The target is a DUF5678 domain-containing protein from bacterial candidate phyla, possibly just one domain of it: MAVEKRFFEDMEWAEQHHDELLRKYGIRWIAIYNKQVVADGPSISKVEEKARAKTGKKHIPVYFLESGSNIYAG

The starting design is an 88-residue minibinder: QVEVDLSYIAAQIIFQIILRLKKLLEKGKDIAELVDNADDVEKLFGFPVKDTDFSKKEIKKIGKKAAKKFEEKELTPEEVFVEVAKDQ

This is the structural model for those sequences.
């Protein structure tokens, strides 16, 4: 399958803004489209479904917001 | 666009691993050592494995491969993704 440049840009945006997004949404999966959160939820599949319904796009990247207390959260 | 032989779910999980390793690398961490010694890949990479199509063993293998690519030369996260995705 083809992965668009927007996929990389939106995932990087989410990683760069992780702490801000964690404070706003909590621990969950979020879907990102054009550097905006368009859906959130408890599982990848539910978040993908919501994101497709909102945007009309077949594929929208989903990113997990985790607690900032671990070494990988920095 | 990048052509890969992966599901979209797999692509996003792989790239999230790569982004987490890049952030650790930017903080001066020895990412190869961190991945090799990790007892809990969910804590290292920051997502629940049960929601993915990967096992914990597969997640660790992906992390080792990505860490090696970052160490071999100065690559962007997208470039590391291309290299890791070719091997899947």
């Amino acid at each position: 399958m083809a992965v668009e440049k927007r996929f990389f840009e939106d995932m990087e945006w989410a990683e760069q803004h992780h702490d801000e997004l964690l404070r706003k949404y909590g621990i969950r999966w979020i879907a990102i489209y054009n550097k905006q959160v368009v859906a959130d939820g408890p599982s990848i599949s539910k978040v993908e479904e919501k994101a497709r319904a909102k945007t009309g796009k077949k594929h929208i990247p989903v990113y997990f917001l985790e607690s900032g207390s671990n070494i990988y959260a920095g | 666009q990048v052509e890969v032989d992966l599901s979209y779910i797999a692509a996003q999980i792989i790239f999230q691993i790569i982004l987490r390793l890049k952030k650790l690398l930017e903080k001066g961490k020895d990412i190869a050592e961190l991945v090799d010694n990790a007892d809990d890949v969910e804590k290292l990479f920051g997502f629940p494995v049960k929601d993915t199509d990967f096992s914990k063993k597969e997640i660790k293998k992906i992390g080792k491969k990505a860490a090696k690519k970052f160490e071999e030369k100065e690559l962007t996260p997208e470039e590391v993704f291309v290299e890791v995705a070719k091997d899947q």

The site spans a helix and several strands of the target. Binder Val2 and Val4 pair, backbone to backbone, with the target's N-terminal strand. The binder's first helix lays Tyr8, Phe15 and Leu19 across a hydrophobic patch around target Phe7, Phe8 and Met11, while binder Gln12, Gln16 and Arg20 hydrogen-bond along target residues Val62 to Phe64.

The structures are computed, not measured, so read every effect on binding as a prediction. Each mutant is compared with the parent sequence, meaning the best design so far.

## Mutant 1: p.Gln12Leu

Introduced into the parent sequence, p.Gln12Leu produces no net change in predicted binding. Gln12, in the binder's first helix, touches target Phe7 and Val62 and hydrogen-bonds to the latter's backbone. Leucine gives up that bond but keeps both neighbours and adds target Pro61, so extra nonpolar contact may offset the loss. Glutamine stays.

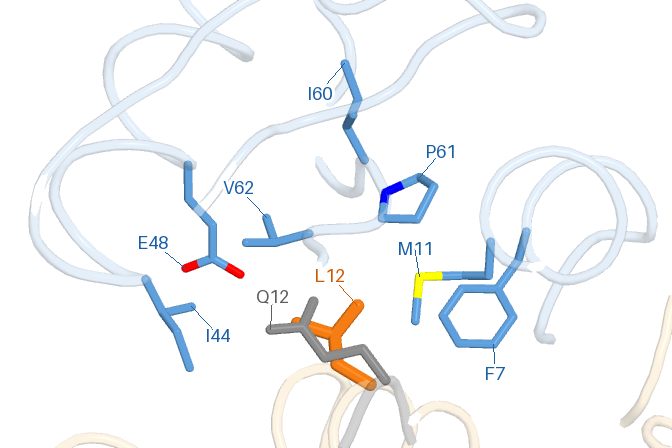
The p.Gln12Leu mutation, with the old side chain gray, the new one orange, and target residues including Phe7, Pro61 and Val62 blue. Throughout, dashed lines are the polar contacts of just the one model drawn; only those that persist from model to model count as bonds in the text.

## Mutant 2: p.Val2Trp

With p.Val2Trp in place, the target is predicted to be engaged less well than by the parent sequence. Both residues pair with the backbone of target Val3 and rest against target Phe8, so the contacts do not explain the loss. A bulky indole may suit this strand less than β-branched valine, which is retained.

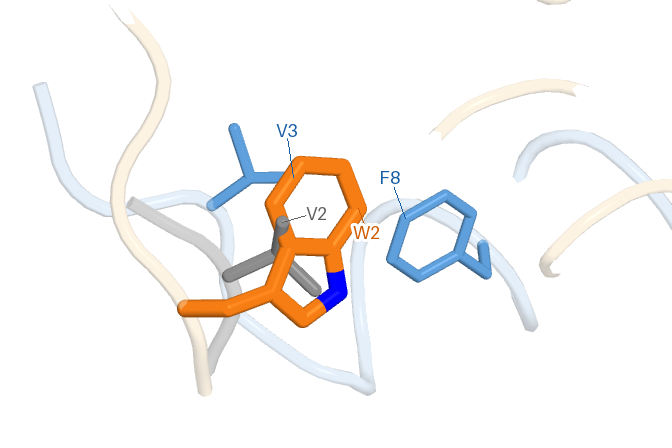
The p.Val2Trp mutation beside target Val3 and Phe8.

## Mutant 3: p.Gln12Arg

Consider p.Gln12Arg, which worsens modelled binding. Arginine forms a salt bridge with target Glu48 and moves the backbone hydrogen bond from target Val62 to Ile60, while binder Ile9 loses contact with target Ile44. Fitting a long, charged side chain beside target Phe7 may cost more than the bridge returns. The mutation is dropped.

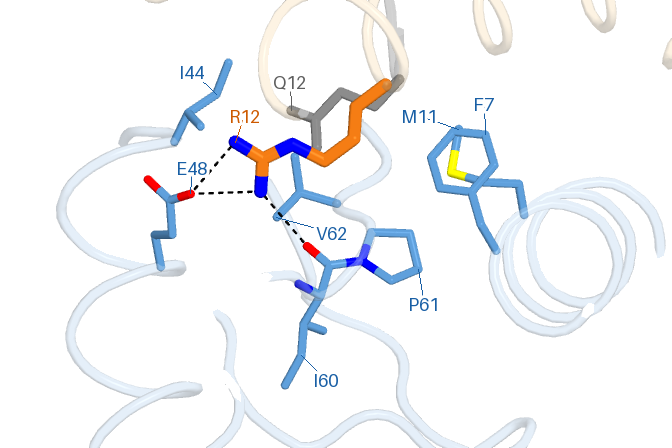
The p.Gln12Arg mutation among target Phe7, Ile44, Glu48, Ile60 and Val62.

## Mutant 4: p.Lys43Leu

Compared with the parent sequence, p.Lys43Leu is predicted to be about equivalent. Lys43, in the binder's third helix, only grazes target Asn70, whereas leucine settles against target Gly68, Ile71 and Tyr72. Meanwhile, binder Arg20 loses its hydrogen bonds to target Tyr63 and Phe64. The changes may cancel, and lysine stays.

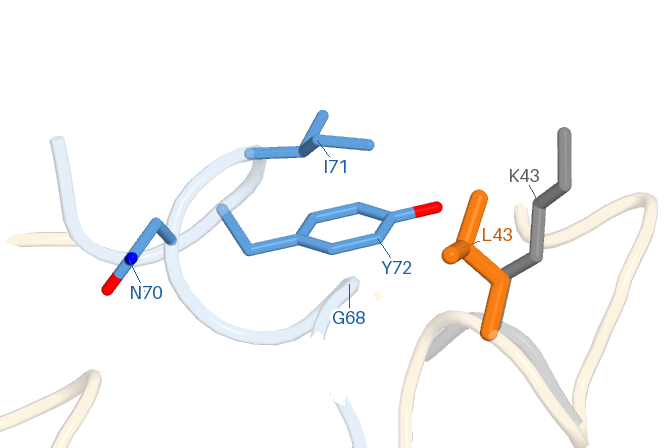
The p.Lys43Leu mutation near target Gly68, Asn70, Ile71 and Tyr72.

## Mutant 5: p.Ala11Val

The p.Ala11Val mutant is predicted to bind more tightly than the parent sequence. Alanine, in the binder's first helix, scarcely reaches target Val3 and Phe7, but valine's two extra methyl groups bring it against both. Filling this hydrophobic gap plausibly outweighs the contacts that binder Gln12 loses with target Val62. The mutation is carried forward.

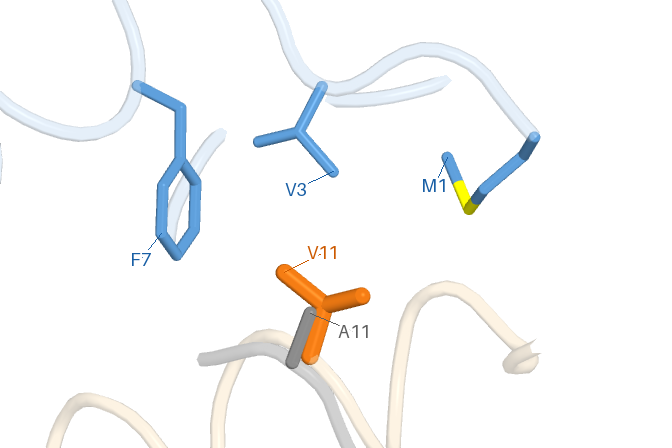
The p.Ala11Val mutation beside target Met1, Val3 and Phe7.

## Mutant 6: p.Glu78Leu

With p.Glu78Leu, affinity for the target is expected to decrease. In the updated parent sequence, Glu78 of the fifth helix lies against target Lys5 and Phe8 and forms a salt bridge with the lysine. Leucine keeps only the Phe8 contact, suggesting that the negative charge is useful here. Glutamate is retained.

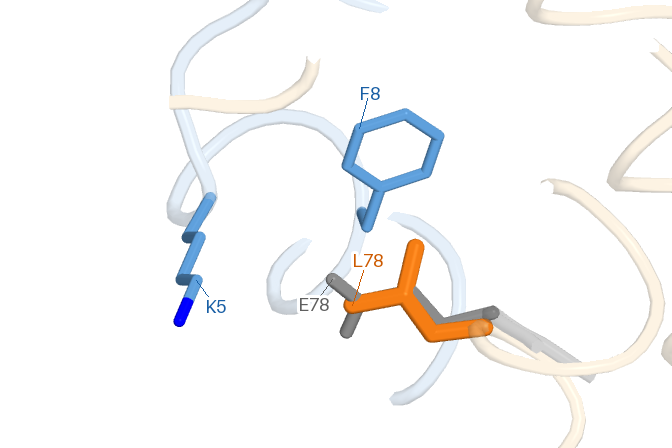
The p.Glu78Leu mutation beside target Lys5 and Phe8.

## Mutant 7: p.Gln12Ser

Placed in the parent sequence, p.Gln12Ser produces a loss in predicted binding. Serine restores the hydrogen bond to the backbone of target Val62 but lacks glutamine's contact with target Phe7. Binder Phe15 also leaves that ring, and binder Arg20 loses its salt bridge to target Glu66. Serine may be too small to support the surrounding packing, and it is not kept.

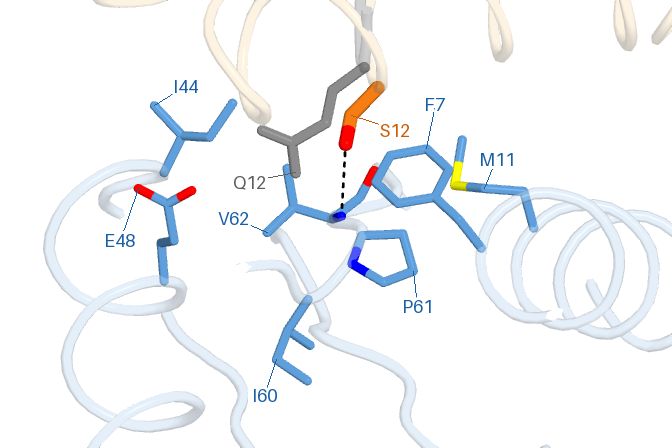
The p.Gln12Ser mutation among target Phe7, Met11 and Val62.

## Mutant 8: p.Arg20Trp

Carrying p.Arg20Trp, the binder is modelled as holding the target less well than the parent sequence does. From the first helix, Arg20 makes salt bridges with target Glu15 and Glu66 and hydrogen bonds with target Tyr63 and the Phe64 backbone. Tryptophan merely brushes target Glu66 and Asn70. Losing this polar network is the likely cost, and arginine stays.

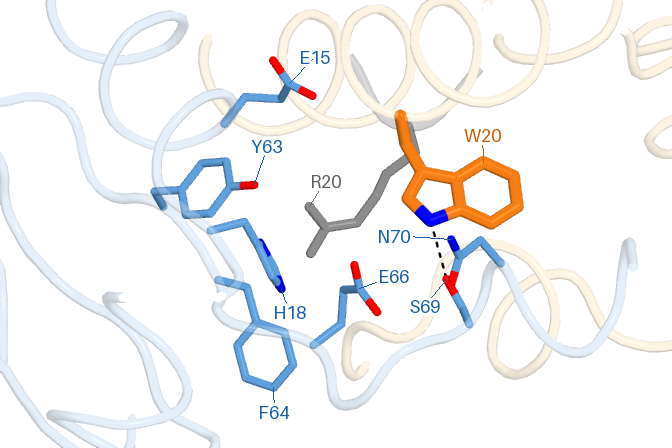
The p.Arg20Trp mutation among target Glu15, Tyr63, Phe64, Glu66 and Asn70.

## Mutant 9: p.Phe45Ile

Take p.Phe45Ile, which weakens predicted binding. Neither residue at this third-helix position contacts the target consistently, so direct contacts offer no explanation. Binder Arg20, Lys43 and Asp51 each lose a target contact, which hints that the phenylalanine helps position other parts of the binder. It is retained.

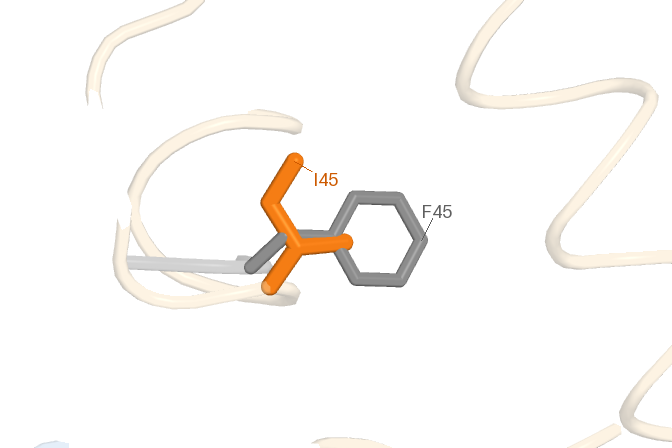
The p.Phe45Ile mutation, with no target residue near enough to be drawn.

## Mutant 10: p.Glu78Tyr

Set against the parent sequence, p.Glu78Tyr is predicted to bind far worse. Like leucine, tyrosine keeps the contact with target Phe8 and forfeits the salt bridge to target Lys5. Lost charge could account for part of both results, and the ring's bulk may add a further penalty, although the contacts do not establish that. The mutation is discarded.

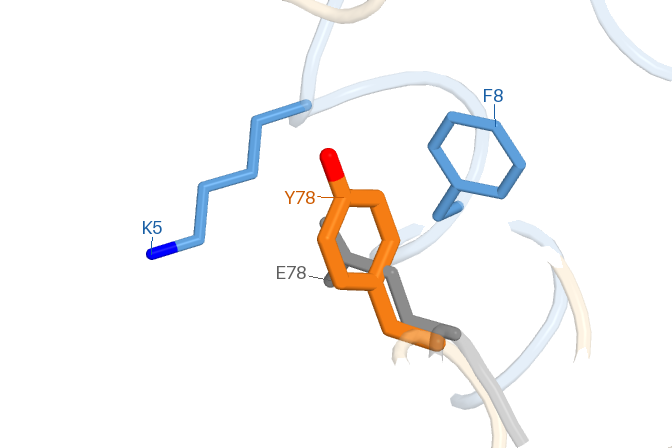
The p.Glu78Tyr mutation beside target Lys5 and Phe8.

## Mutant 11: p.Val2Ile

The p.Val2Ile mutant is computed to bind about as tightly as the parent sequence. Isoleucine preserves both the pairing with target Val3 and the contact with target Phe8. Alongside the tryptophan result, this suggests that the strand suits compact, β-branched residues. Valine stays.

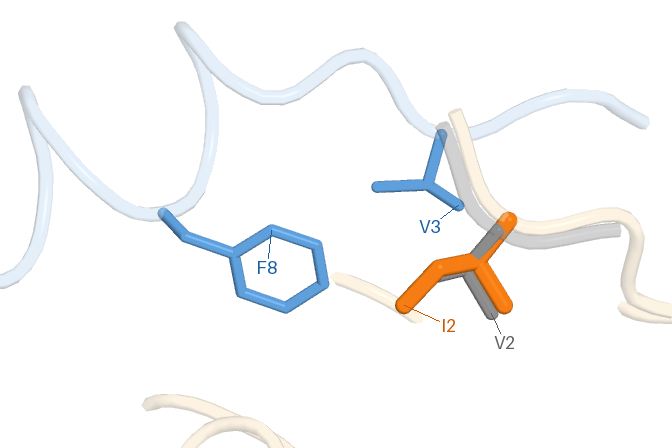
The p.Val2Ile mutation beside target Val3 and Phe8.

## Mutant 12: p.Ile9Arg

Given p.Ile9Arg, affinity for the target is expected to increase. Ile9, in the binder's first helix, leans on target Ile44. Arginine keeps that contact and adds a salt bridge to target Glu48, which also gains a hydrogen bond from binder Gln12. A nonpolar stem with a charged tip seems well matched to these adjacent target residues. The mutation joins p.Ala11Val in the parent sequence.

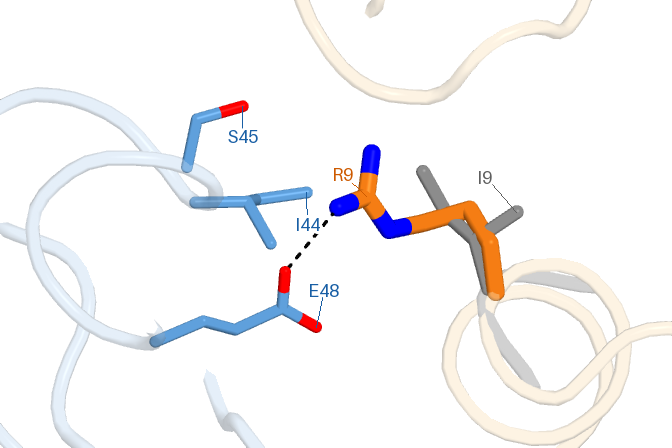
The p.Ile9Arg mutation beside target Ile44, Ser45 and Glu48.

## Mutant 13: p.Gln12Lys

Introduced into this parent sequence, p.Gln12Lys produces a large loss in predicted binding. Lysine keeps the hydrogen bond to the backbone of target Ile60 and replaces the one to target Glu48 with a salt bridge. However, binder Tyr8 loses contact with target Phe7 and Ile60. As with arginine here, a positive charge seems poorly accommodated, and repulsion from binder Arg9 may now add to the cost. Glutamine stays.

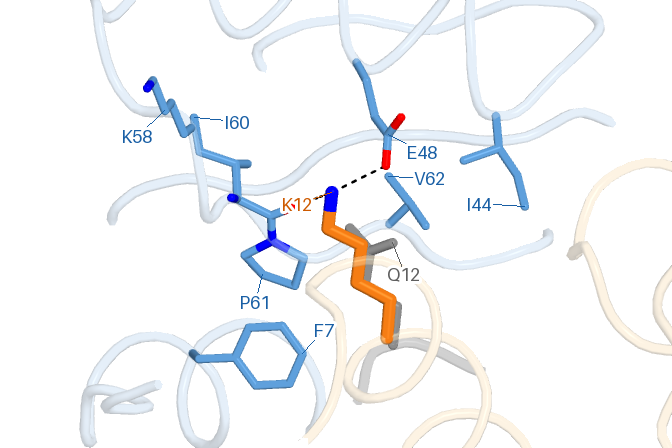
The p.Gln12Lys mutation among target Phe7, Glu48, Ile60 and Val62.

## Mutant 14: p.Arg9Lys

With p.Arg9Lys in place, modelled engagement of the target is weaker than for the parent sequence. Lysine still touches target Ile44 but makes no salt bridge to target Glu48, much like the original isoleucine. Charge alone appears insufficient, and arginine's longer reach and forked tip probably matter. Arginine is retained.

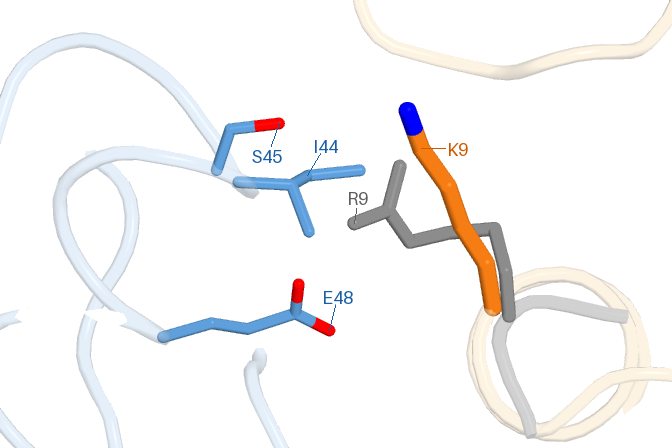
The p.Arg9Lys mutation beside target Ile44, Ser45 and Glu48.

## Mutant 15: p.Lys23Arg

Consider p.Lys23Arg, which leaves predicted binding about the same. Lys23, further along the binder's first helix, only skims target Glu15 and His18 in the parent sequence. Arginine forms salt bridges with target Glu15 and Glu66 and hydrogen-bonds to target Tyr63, while binder Arg20 loses its own bond to that tyrosine. The two arginines may simply be sharing the same partners, and lysine stays.

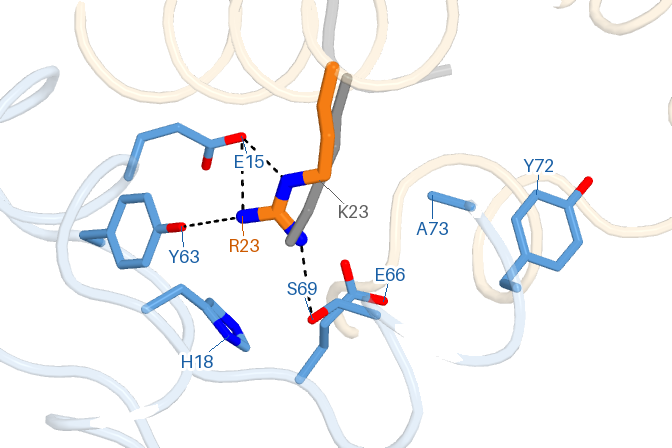
The p.Lys23Arg mutation among target Glu15, His18, Tyr63 and Glu66.

## Mutant 16: p.Arg20Lys

The p.Arg20Lys mutant is predicted to bind about as tightly as the parent sequence. Lysine reproduces arginine's hydrogen bonds to target Tyr63 and the Phe64 backbone, along with its salt bridge to target Glu66. Taken with the tryptophan result, this points to a need for a flexible, positively charged hydrogen-bond donor. The parent sequence is unchanged.

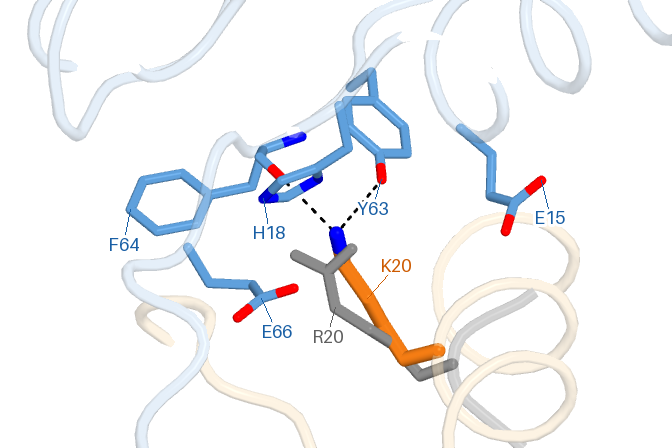
The p.Arg20Lys mutation among target Glu15, Tyr63, Phe64 and Glu66.

## The resulting design

The best design carries p.Ile9Arg and p.Ala11Val. It is predicted to bind far better than the starting design, and its interface is modelled with confidence.

Its sequence is: QVEVDLSYRAVQIIFQIILRLKKLLEKGKDIAELVDNADDVEKLFGFPVKDTDFSKKEIKKIGKKAAKKFEEKELTPEEVFVEVAKDQ

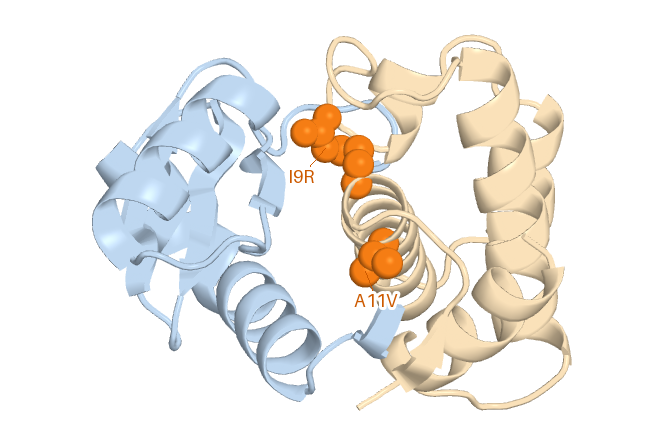
The whole final complex, with the target pale blue, the binder pale orange, and the side chains changed by p.Ile9Arg and p.Ala11Val as orange spheres.

## What this target wants

The predictions favor a short strand paired with the target's N-terminus, with valine or isoleucine at binder position 2, followed by a helix that covers the hydrophobic patch. Valine at binder position 11 fits against target Val3 and Phe7. Binder Tyr8, Phe15, Leu19 and Phe81 also cover the patch, Gln16 bonds to the target backbone, and Phe47 and Pro48 meet target Trp29 and Phe64, although none of these is tested by mutation.

Charge is favored at particular binder positions: arginine at 9, facing target Ile44 and Glu48, and arginine or lysine at 20, facing target Glu66. Glutamate is preferred at 78, though its salt bridge to target Lys5 is absent from the final model. Position 12 appears to suit an uncharged, medium-sized residue such as glutamine or, in the starting design, leucine. Phenylalanine is worth keeping at 45, despite making no consistent target contact.

The predictions argue against tryptophan at binder positions 2 and 20, lysine in place of arginine at 9, serine or a positive charge at 12, and leucine or tyrosine at 78. Extra contacts from positions 23 and 43 bring no predicted gain and coincide with losses at binder Arg20, so weigh each new contact against what its neighbours give up.